# Nanobody edits at the surface of Campylobacter jejuni Cj0374

The target was the nucleotide-binding protein Cj0374 from Campylobacter jejuni subsp. jejuni serotype O:2.

Target sequence: MASEHSFDISAALDKQELKNAFEQAKKELDSRYDLKGIKCEIDLSEKESIFKLSSSSEGKLDVLKDIVISKLIKRGINPKAIKELSRESGAMFRLNLKANDAIDSENAKKINKVIKDSKLKVNSSIRGEEIRVAAKQIDDLQAVMKLVKELDLELNISFKNLK

Starting nanobody, numbered sequentially rather than by an antibody scheme: EVQLLESGGGEVQPGGSLRLSCAASGFTFKGLVMSWYRQAPGKQREWVSTIVLSGVAIYAESVKGRFTISRDNAKNTLYLQMSSLRAEDTAVYYCAAILLNLGSGRINTYWGQGTLVTVKP

Predicted complex (target, then binder):
């Protein structure tokens, strides 16, 4: 009987950690003296995983973005998974940031190709928004985990269901 | 652009040793997967050895115990120490690498032009 081990590669985001980062960002925003007298807002659409930033000062949008990104990093979320969705000018300047939460087909193919070309004794398969990796030796799975971490993808990669 | 340049090939007697090098140059990158392949006259290109960024090394059965792959990440250089060389090791040796461009975030596969190793009868 062959004993096989497996795990799943996921880009799913922990919604509670997004909310925690958001609350910490709002707390810092309220305490920043360099933003006194400037209308600034940070909101989170939890359903869409979109941070909605606004300010009466265009230059302050990047300050708000930096606040949000720093709190996401502290919560262990890869900042490269966060993309600018839109920037808008008007009476208020607005910036929407989308948190990527799925492995798209392009990234899945990239991951799969790198794993295959590594010659590690593993099998990988694309399963929806995740990738399953299986091997006879758990050390080979650990080598895949290290390799995938080094890809530096624009995703918040986690490894789940190690068996 | 990125270039892979092999060196260290040459003529050697059976039982001898050679050390191949592959220098990667161009923009700033990480070598995620670096490999040696070889192609003997009239044969298809075959895989020889691979080393991943963490240092895990894997070898084809035909070279296990005789060849050692290594890398110097600071110099972006891949090595193949070949010993106990045999006539069947005669081939053009190619460096191949999957590189992550740290500026653009792109991942691509690159090949060198090859270096000839001849094991004299």
């Amino acid at each position: 009987m062959a004993s096989e081990h497996s795990f799943d590669i996921s880009a799913a985001l922990d919604k509670q950690e997004l909310k925690n980062a958001f609350e910490q960002a709002k707390k810092e925003l309220d305490s920043r003296y360099d933003l006194k007298g400037i209308k600034c807002e940070i909101d989170l659409s939890e359903k869409e995983s979109i941070f909605k930033l606004s300010s009466s000062s265009e230059g302050k949008l990047d300050v708000l973005k930096d606040i949000v990104i720093s709190k996401l990093i502290k919560r262990g979320i890869n900042p490269k998974a966060i993309k600018e969705l839109s920037r808008e000018s008007g009476a208020m300047f607005r910036l929407n940031l989308k948190a990527n939460d799925a492995i798209d087909s392009e990234n899945a193919k990239k991951i799969n190709k790198v794993i295959k070309d590594s010659k590690l004794k593993v099998n990988s398969s694309i399963r929806g928004e995740e990738i399953r990796v299986a091997a006879k030796q758990i050390d080979d799975l650990q080598a895949v985990m290290k390799l995938v971490k080094e890809l530096d993808l624009e995703l918040n990669i986690s490894f789940k269901n190690l068996k | 652009e990125v270039q892979l340049l092999e060196s260290g090939g040459g003529e050697v007697q059976p039982g001898g040793s050679l050390r191949l090098s592959c220098a990667a140059s161009g923009f700033t990158f990480k070598g995620l997967v670096m490999s040696w392949y070889r192609q003997a006259p009239g044969k298809q290109r075959e895989w020889v050895s691979t080393i991943v960024l963490s240092g895990v090394a894997i070898y084809a059965e035909s070279v296990k115990g005789r060849f050692t792959i290594s890398r110097d990440n600071a110099k972006n250089t891949l090595y193949l120490q070949m010993s106990s060389l045999r006539a069947e090791d005669t081939a053009v040796y190619y460096c191949a690498a999957i590189l992550l461009n740290l500026g653009s975030g792109r991942i691509n596969t690159y090949w060198g032009q090859g270096t000839l190793v001849t094991v004299k009868p």

All structures and effects on binding were computed from modelled complexes, not measured.

## p.Leu53Pro and p.Ile58Val

The first variant combined p.Leu53Pro and p.Ile58Val in CDR2 and ranked far worse than the starting design, which remained the incumbent. Binder Leu53 had rested against target Glu150, and binder Ile58 against target Leu120, but the variant could not be placed reliably. Proline restricts the backbone and removes an amide hydrogen, making it a plausible cause, although the pair did not separate the effects.

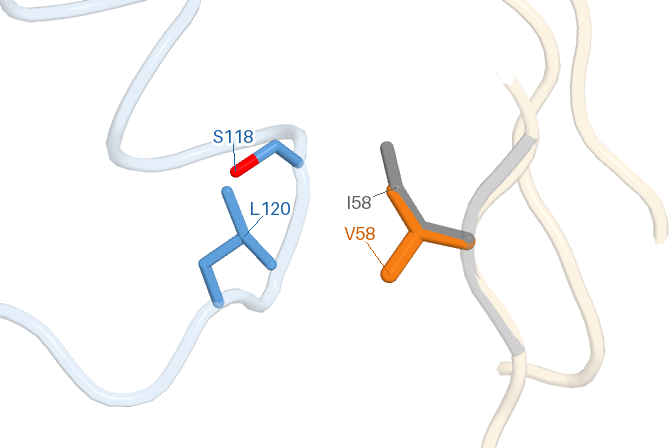
The p.Ile58Val edit near target Ser118 and Leu120, with the old binder overlaid on the new pose, the old side chain gray, the new one orange and target residues blue. In every panel, a dashed line is a polar contact in that particular model; the text follows the consensus of the predictions, so the two can differ.

## p.Val33Thr, p.Ile58Trp and p.Ile107Phe

Predicted affinity was far lower with p.Val33Thr, p.Ile58Trp and p.Ile107Phe, one edit in each CDR. In the incumbent, Val33 met target Ser118 and Leu147, Ile58 met target Leu120, and Ile107 lay against target Lys110. No dependable pose emerged. Either a hydroxyl beside a leucine or the added aromatic bulk could have been responsible.

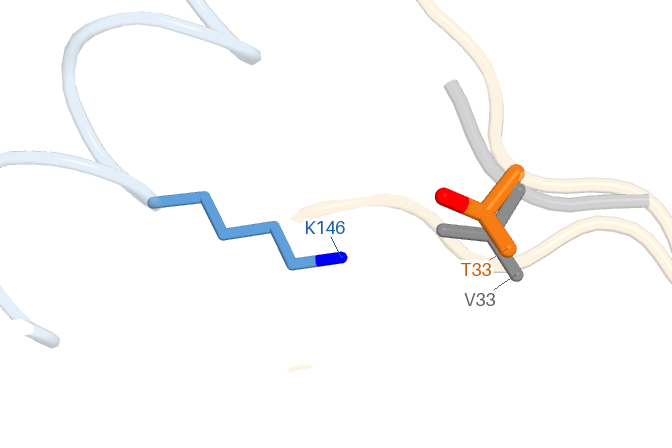
The p.Val33Thr edit and target Lys146, with the old binder overlaid on the new pose.

## p.Val52Leu

On its own, p.Val52Leu in CDR2 was strongly disfavored by the calculation. Binder Val52 had only grazed target Ser118, yet with leucine the binding mode became uncertain. The longer, differently branched side chain may have fitted poorly, though so light a contact hardly explained the size of the loss.

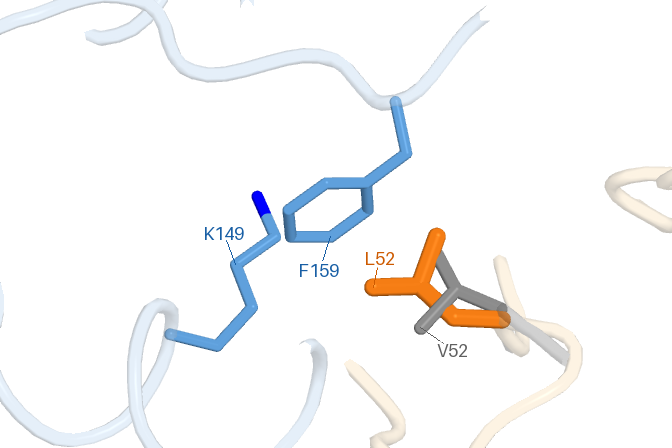
The p.Val52Leu edit with target Lys149 and Phe159, the old binder superposed on the new pose.

## p.Val33Ile, p.Leu53Pro and p.Ile58Leu

Combining p.Val33Ile in CDR1 with p.Leu53Pro and p.Ile58Leu in CDR2 gave a variant that ranked far worse. The original side chains had covered target Ser118, Leu147, Glu150 and Leu120, and their replacements could not be located with confidence. Beside two conservative aliphatic exchanges, the proline was again the natural suspect.

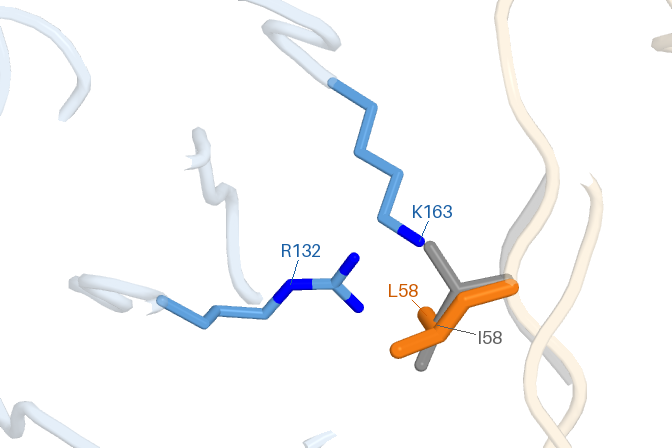
The p.Ile58Leu edit with target Arg132 and Lys163, the old binder superposed on the new pose.

## p.Leu53Pro and p.Ile107Val

Together, p.Leu53Pro in CDR2 and p.Ile107Val in CDR3 were expected to reduce affinity sharply. The incumbent used these positions to touch target Glu150 and Lys110, respectively. The variant had no trustworthy pose to show whether the constrained backbone or the shortened side chain mattered more.

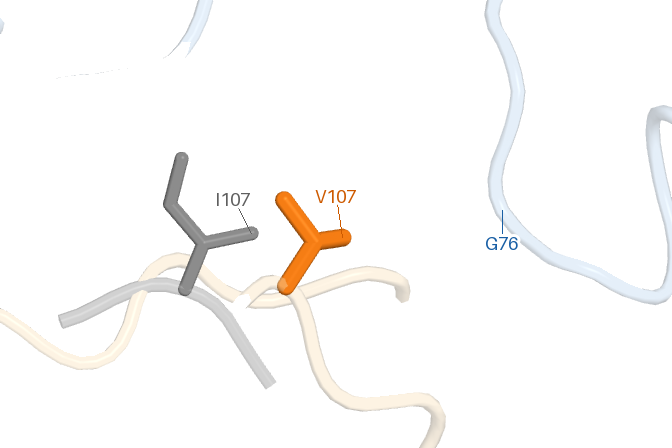
The p.Ile107Val edit and target Gly76, with the old binder aligned to the new pose.

## p.Thr50Trp, p.Leu100Lys and p.Ile107Tyr

The calculation strongly disfavored p.Thr50Trp in CDR2 combined with p.Leu100Lys and p.Ile107Tyr in CDR3. Binder Thr50 had sat against target Ser118 and binder Ile107 against target Lys110, while binder Leu100 skimmed target Glu150 and Leu151. Two large rings and a new charge may have been too much to accommodate, but no convincing complex was available to test that idea.

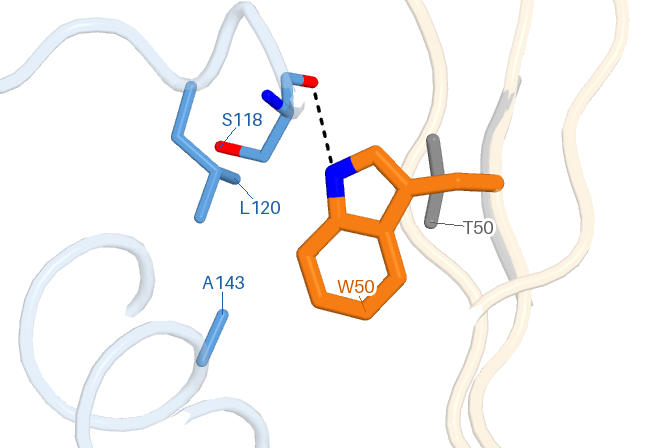
The p.Thr50Trp edit with target Ser118, Leu120 and Ala143, the old binder aligned to the new pose.

## p.Leu100Tyr

The single CDR3 edit p.Leu100Tyr lowered predicted affinity. The leucine had made only glancing contact with target Glu150 and Leu151, and the tyrosine variant found no well-defined position. A rigid phenol perhaps suited this edge of the interface less than an aliphatic side chain.

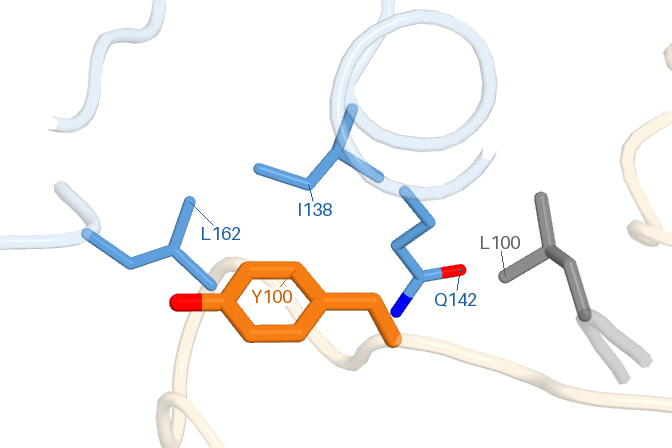
The p.Leu100Tyr edit with target Ile138, Gln142 and Leu162, the old binder overlaid on the new pose.

## p.Thr109Ser

With p.Thr109Ser in CDR3, the design ranked far worse. Binder Thr109 had scarcely reached target Lys113, yet removing its methyl group left the docking unresolved. The contacts did not explain this result.

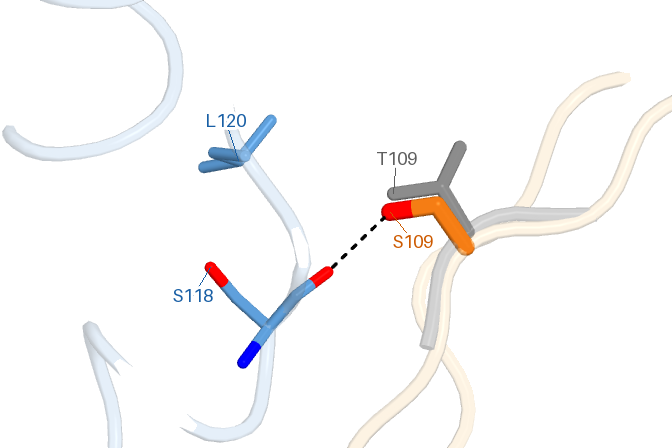
The p.Thr109Ser edit with target Ser118 and Leu120, the old binder superposed on the new pose.

## p.Leu53Pro, p.Asn101Ser and p.Gly103Arg

Predicted affinity fell steeply when p.Leu53Pro in CDR2 accompanied p.Asn101Ser and p.Gly103Arg in CDR3. Of the replaced binder residues, only Leu53 had a persistent partner, target Glu150. The new pose was unreliable, and an indirect effect on the shape of CDR3 could not be excluded.

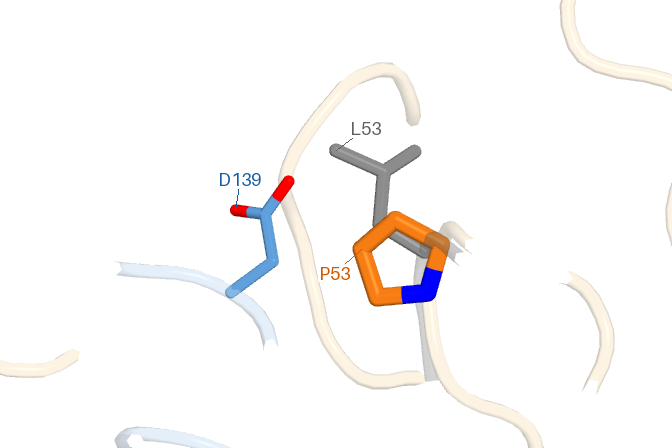
The p.Leu53Pro edit and target Asp139, with the old binder aligned to the new pose.

## p.Ile107Val

Tried alone, p.Ile107Val in CDR3 ranked about level with the starting design. The shorter side chain gave up target Lys110 and just brushed target Val114. Elsewhere, binder Lys30 gained a hydrogen bond to the backbone of target Glu150, and binder Val52 settled against target Ser118 and Leu120. These gains were possibly offset as binder Val33 lost target Leu147 and binder Thr50 lost target Ser118. The neutral result implicated p.Leu53Pro in their earlier pairing.

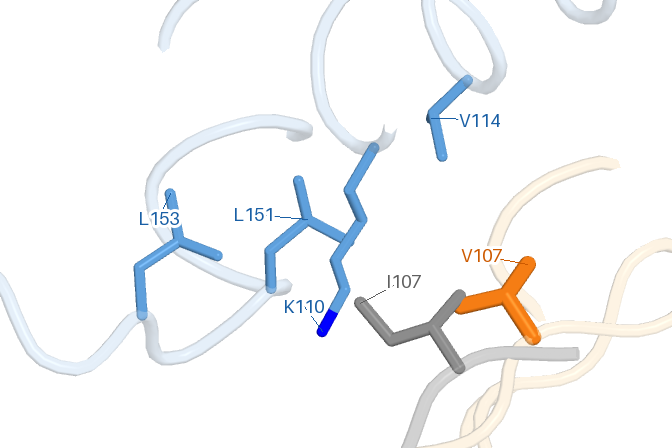
The p.Ile107Val edit among target Lys110, Val114, Leu151 and Leu153.

## p.Ile107Glu

At the same CDR3 position, p.Ile107Glu left predicted affinity essentially unchanged, and the starting design remained the incumbent. The glutamate kept contact with target Lys110, formed a salt bridge with it and reached target Leu151. Binder Val52 gained packing against target Ser118, Leu120 and Leu147, while binder Ile58 lost Leu120. The new ion pair may have done little more than repay the cost of taking water away from its charges.

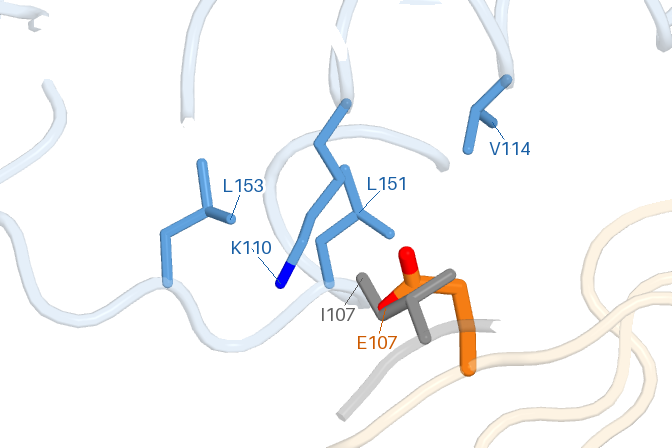
The p.Ile107Glu edit among target Lys110, Val114, Leu151 and Leu153.

## p.Ser54Gly and p.Ile58Asn

The CDR2 pair p.Ser54Gly and p.Ile58Asn ranked far better, and both edits passed into a new incumbent. Binder Asn58 exchanged the isoleucine's contact with target Leu120 for a hydrogen bond to the backbone of target Lys119. That residue lay in a loop, where backbone groups are often free to take a partner.

Target Leu120 was now covered by binder Val52 and Val56, with Val52 also meeting target Ser118. Binder Gly54 retained only a trace of the serine's contact with target Lys146. CDR2 seemed to have seated itself better, but this variant alone could not assign the gain to either edit.

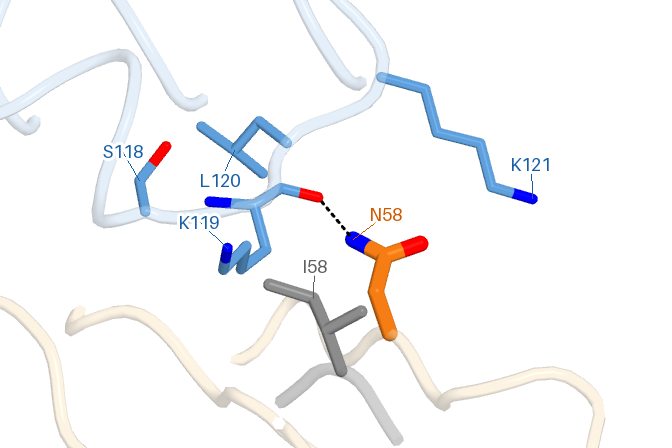
The p.Ile58Asn edit beside target Ser118, Lys119, Leu120 and Lys121.

## p.Gly54Ser, p.Asn58Val and p.Ile107Val

The calculation was roughly indifferent to p.Gly54Ser and p.Asn58Val in CDR2 with p.Ile107Val in CDR3, so the incumbent stood. Binder Val58 replaced the hydrogen bond with packing against target Lys119 and Leu120, and the restored Ser54 only grazed target Lys146. Binder Val107 kept target Lys110 but not Leu151, binder Ile98 gained target Val114, and binder Val52 lost target Leu120.

Neither the glycine nor the asparagine's hydrogen bond therefore appeared indispensable. This variant differed from the earlier p.Ile107Val variant only by having valine for isoleucine at position 58, which suggested that a more compact residue there was useful.

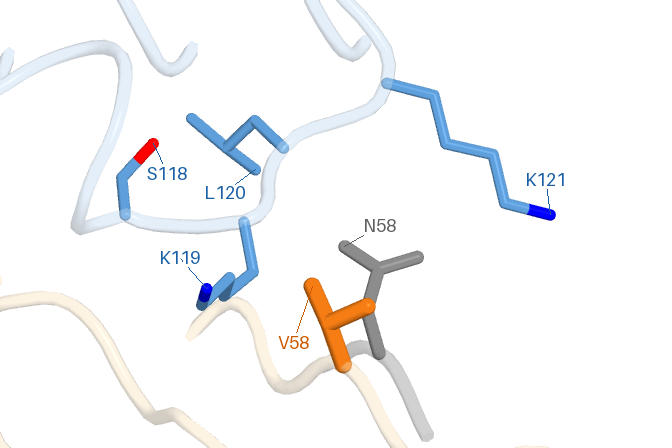
The p.Asn58Val edit beside target Ser118, Lys119, Leu120 and Lys121.

## p.Leu53Pro

In isolation, p.Leu53Pro in CDR2 was expected to reduce affinity greatly. The incumbent's Leu53 lay across target Lys146 and Glu150, one helical turn apart, where it could use the nonpolar stems of those charged side chains. With proline, no credible pose remained. Lost packing, a distorted loop or both could account for this, consistent with every earlier variant carrying the edit.

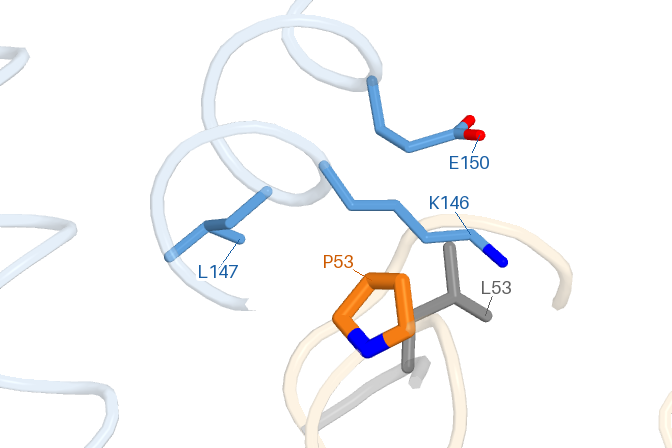
The p.Leu53Pro edit with target Lys146, Leu147 and Glu150.

## p.Val33Ile, p.Met34Glu and p.Gly55Thr

Predicted affinity was slightly higher with p.Val33Ile and p.Met34Glu in CDR1 and p.Gly55Thr in CDR2, and this variant became the incumbent. Binder Ile33 kept target Ser118 and Leu147 and extended to Val114 and Asp117, while binder Leu53 picked up target Leu147. Binder positions 34 and 55 had no lasting target contact before or after. Fuller packing of the helical surface by isoleucine was the simplest reading, although no variant isolated it.

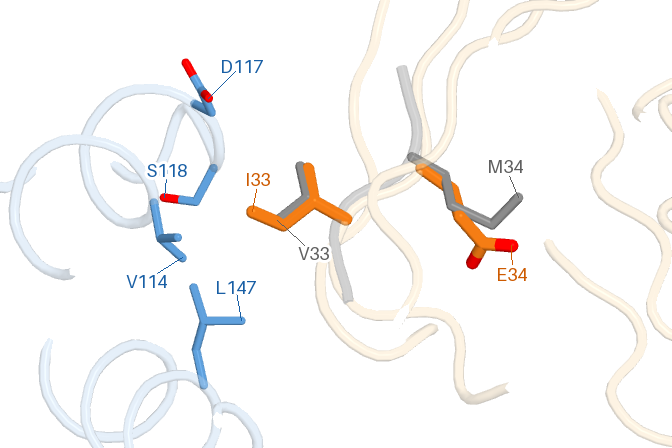
The p.Val33Ile and p.Met34Glu edits with target Val114, Asp117, Ser118 and Leu147.

## p.Val52Ile

The CDR2 edit p.Val52Ile ranked slightly worse and was not kept. Isoleucine touched the same target residues as valine: Ser118, Leu120 and Leu147. However, binder Val56 lost target Leu120, and binder Lys30 lost its packing against target Glu150. Binder Leu32 and Ile107 gained target Glu150 and Lys110, respectively, and binder Lys64 moved clear of the like charge on target Lys121, without net benefit. The extra carbon may have displaced neighbors at a site that valine already filled.

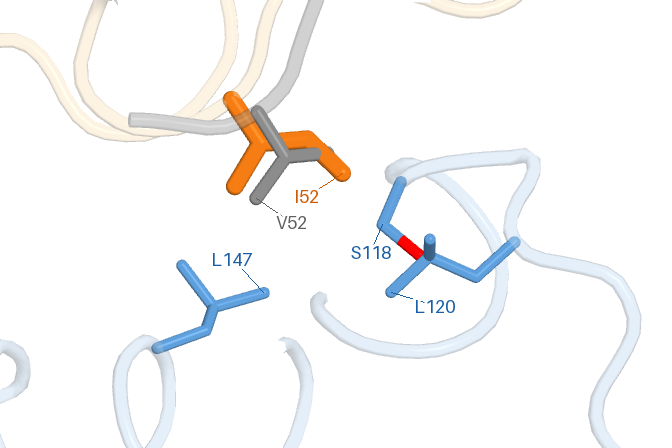
The p.Val52Ile edit against target Ser118, Leu120 and Leu147.

## p.Lys30Asn

In CDR1, p.Lys30Asn was disfavored by the calculation, leaving the incumbent in place. Binder Lys30 had lain along target Glu150 and formed a salt bridge with it, whereas the short, neutral asparagine held no consistent contact. Binder Ile33 also lost target Val114. New packing by binder Leu32 against target Leu147 and Glu150, and by binder Leu100 against target Leu151, did not compensate. The lysine's reach, its charge or both probably mattered.

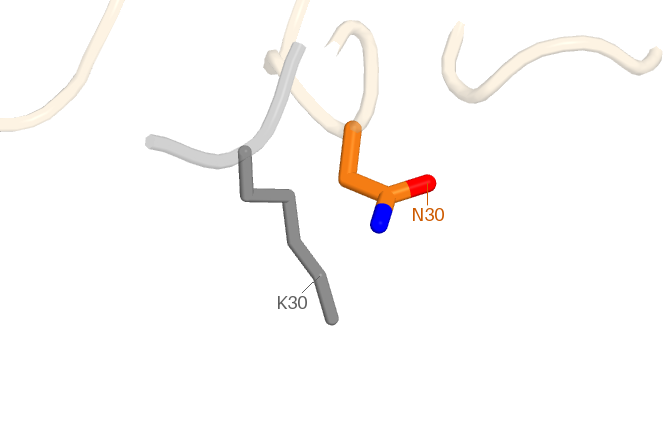
The p.Lys30Asn edit, with the old binder overlaid on the new pose and no target residue near enough to draw.

## p.Gly31Pro

The neighboring CDR1 edit p.Gly31Pro was expected to enhance affinity slightly and joined the incumbent. Neither residue engaged the target steadily, and no contacts changed elsewhere, so the interface offered no explanation. Proline may have stiffened the loop beside binder Lys30 in a suitable conformation.

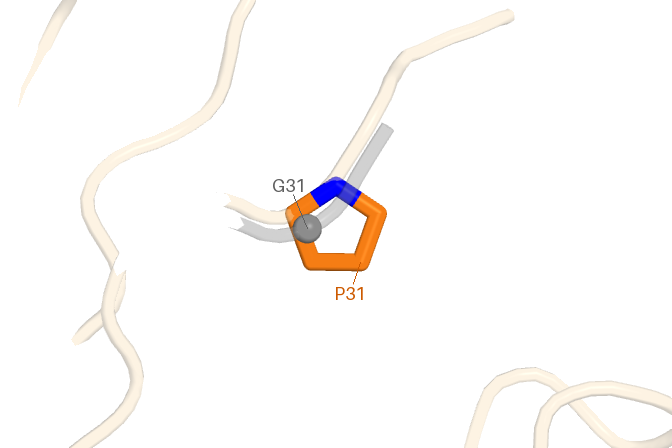
The p.Gly31Pro edit, with no target residue near enough to draw.

## p.Val52Leu and p.Leu99Val

Pairing p.Val52Leu in CDR2 with p.Leu99Val in CDR3 gave slightly lower predicted affinity, and neither was retained. Binder Leu52 held target Ser118 and Leu120 but lost Leu147, and binder Val56 again lost target Leu120. Binder position 99 had no regular target partner in either form.

In return, binder Lys30 hydrogen-bonded to the backbone of target Glu150, the backbone of binder Gly105 bonded to target Lys110, and binder Leu100 met target Leu151. Binder Lys64 also moved away from target Lys121. A poorer fit at position 52 agreed with the other enlargements there, though p.Leu99Val could have contributed.

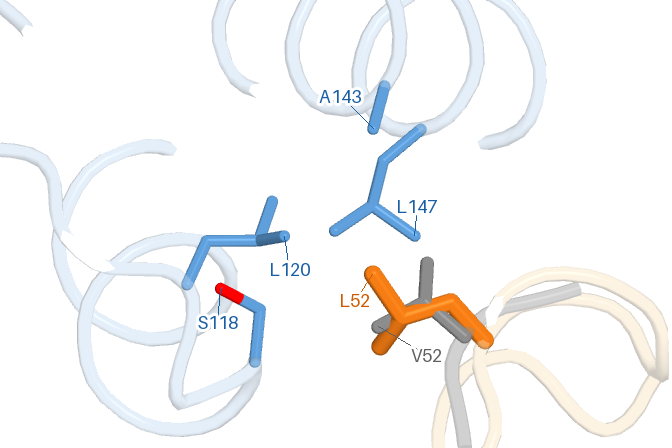
The p.Val52Leu edit with target Ser118, Leu120, Ala143 and Leu147.

## The final design and what the target wants

The best design overall carried p.Gly31Pro, p.Val33Ile, p.Met34Glu, p.Ser54Gly, p.Gly55Thr and p.Ile58Asn. It ranked far better than the start, and its interface was predicted with moderate confidence.

Final sequence: EVQLLESGGGEVQPGGSLRLSCAASGFTFKPLIESWYRQAPGKQREWVSTIVLGTVANYAESVKGRFTISRDNAKNTLYLQMSSLRAEDTAVYYCAAILLNLGSGRINTYWGQGTLVTVKP

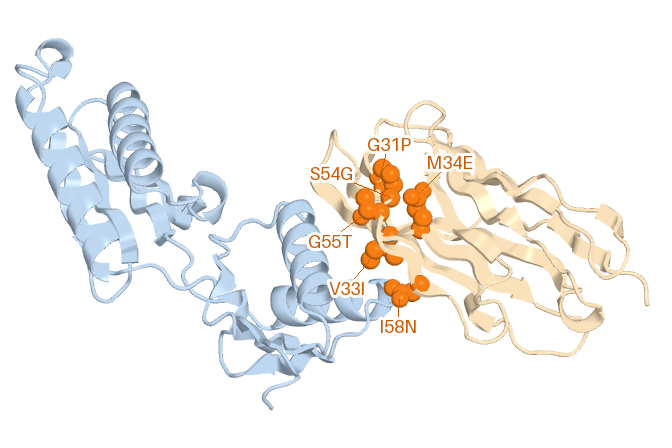
The whole final complex, with the target pale blue, the binder pale orange and side chains that differ from the start as orange spheres.

The predictions favored closely fitted aliphatic side chains over target Val114, Ser118, Leu120 and Leu147. Binder Ile33, Val52 and Val56 supplied these, flanked by Trp47, Thr50 and Ile98 against target Asp117 to Lys119. They also favored leucine at binder position 53, across target Lys146 and Glu150, and lysine at binder position 30, paired with that glutamate. Binder position 58 appeared to want a compact residue beside the target loop, either asparagine for hydrogen bonding or valine for packing. Binder position 107 tolerated isoleucine, valine or glutamate, with no net reward for a salt bridge.

On the binder, the predictions argued against enlarging Val52, replacing Lys30 with asparagine, putting tyrosine at 100 or trimming Thr109 to serine. Aromatics at 50, 58 and 107 appeared only in strongly disfavored combinations, so their individual effects remained unknown. Proline depended on location: it was slightly favored at 31, out of contact with the target, and strongly disfavored at 53, within the interface.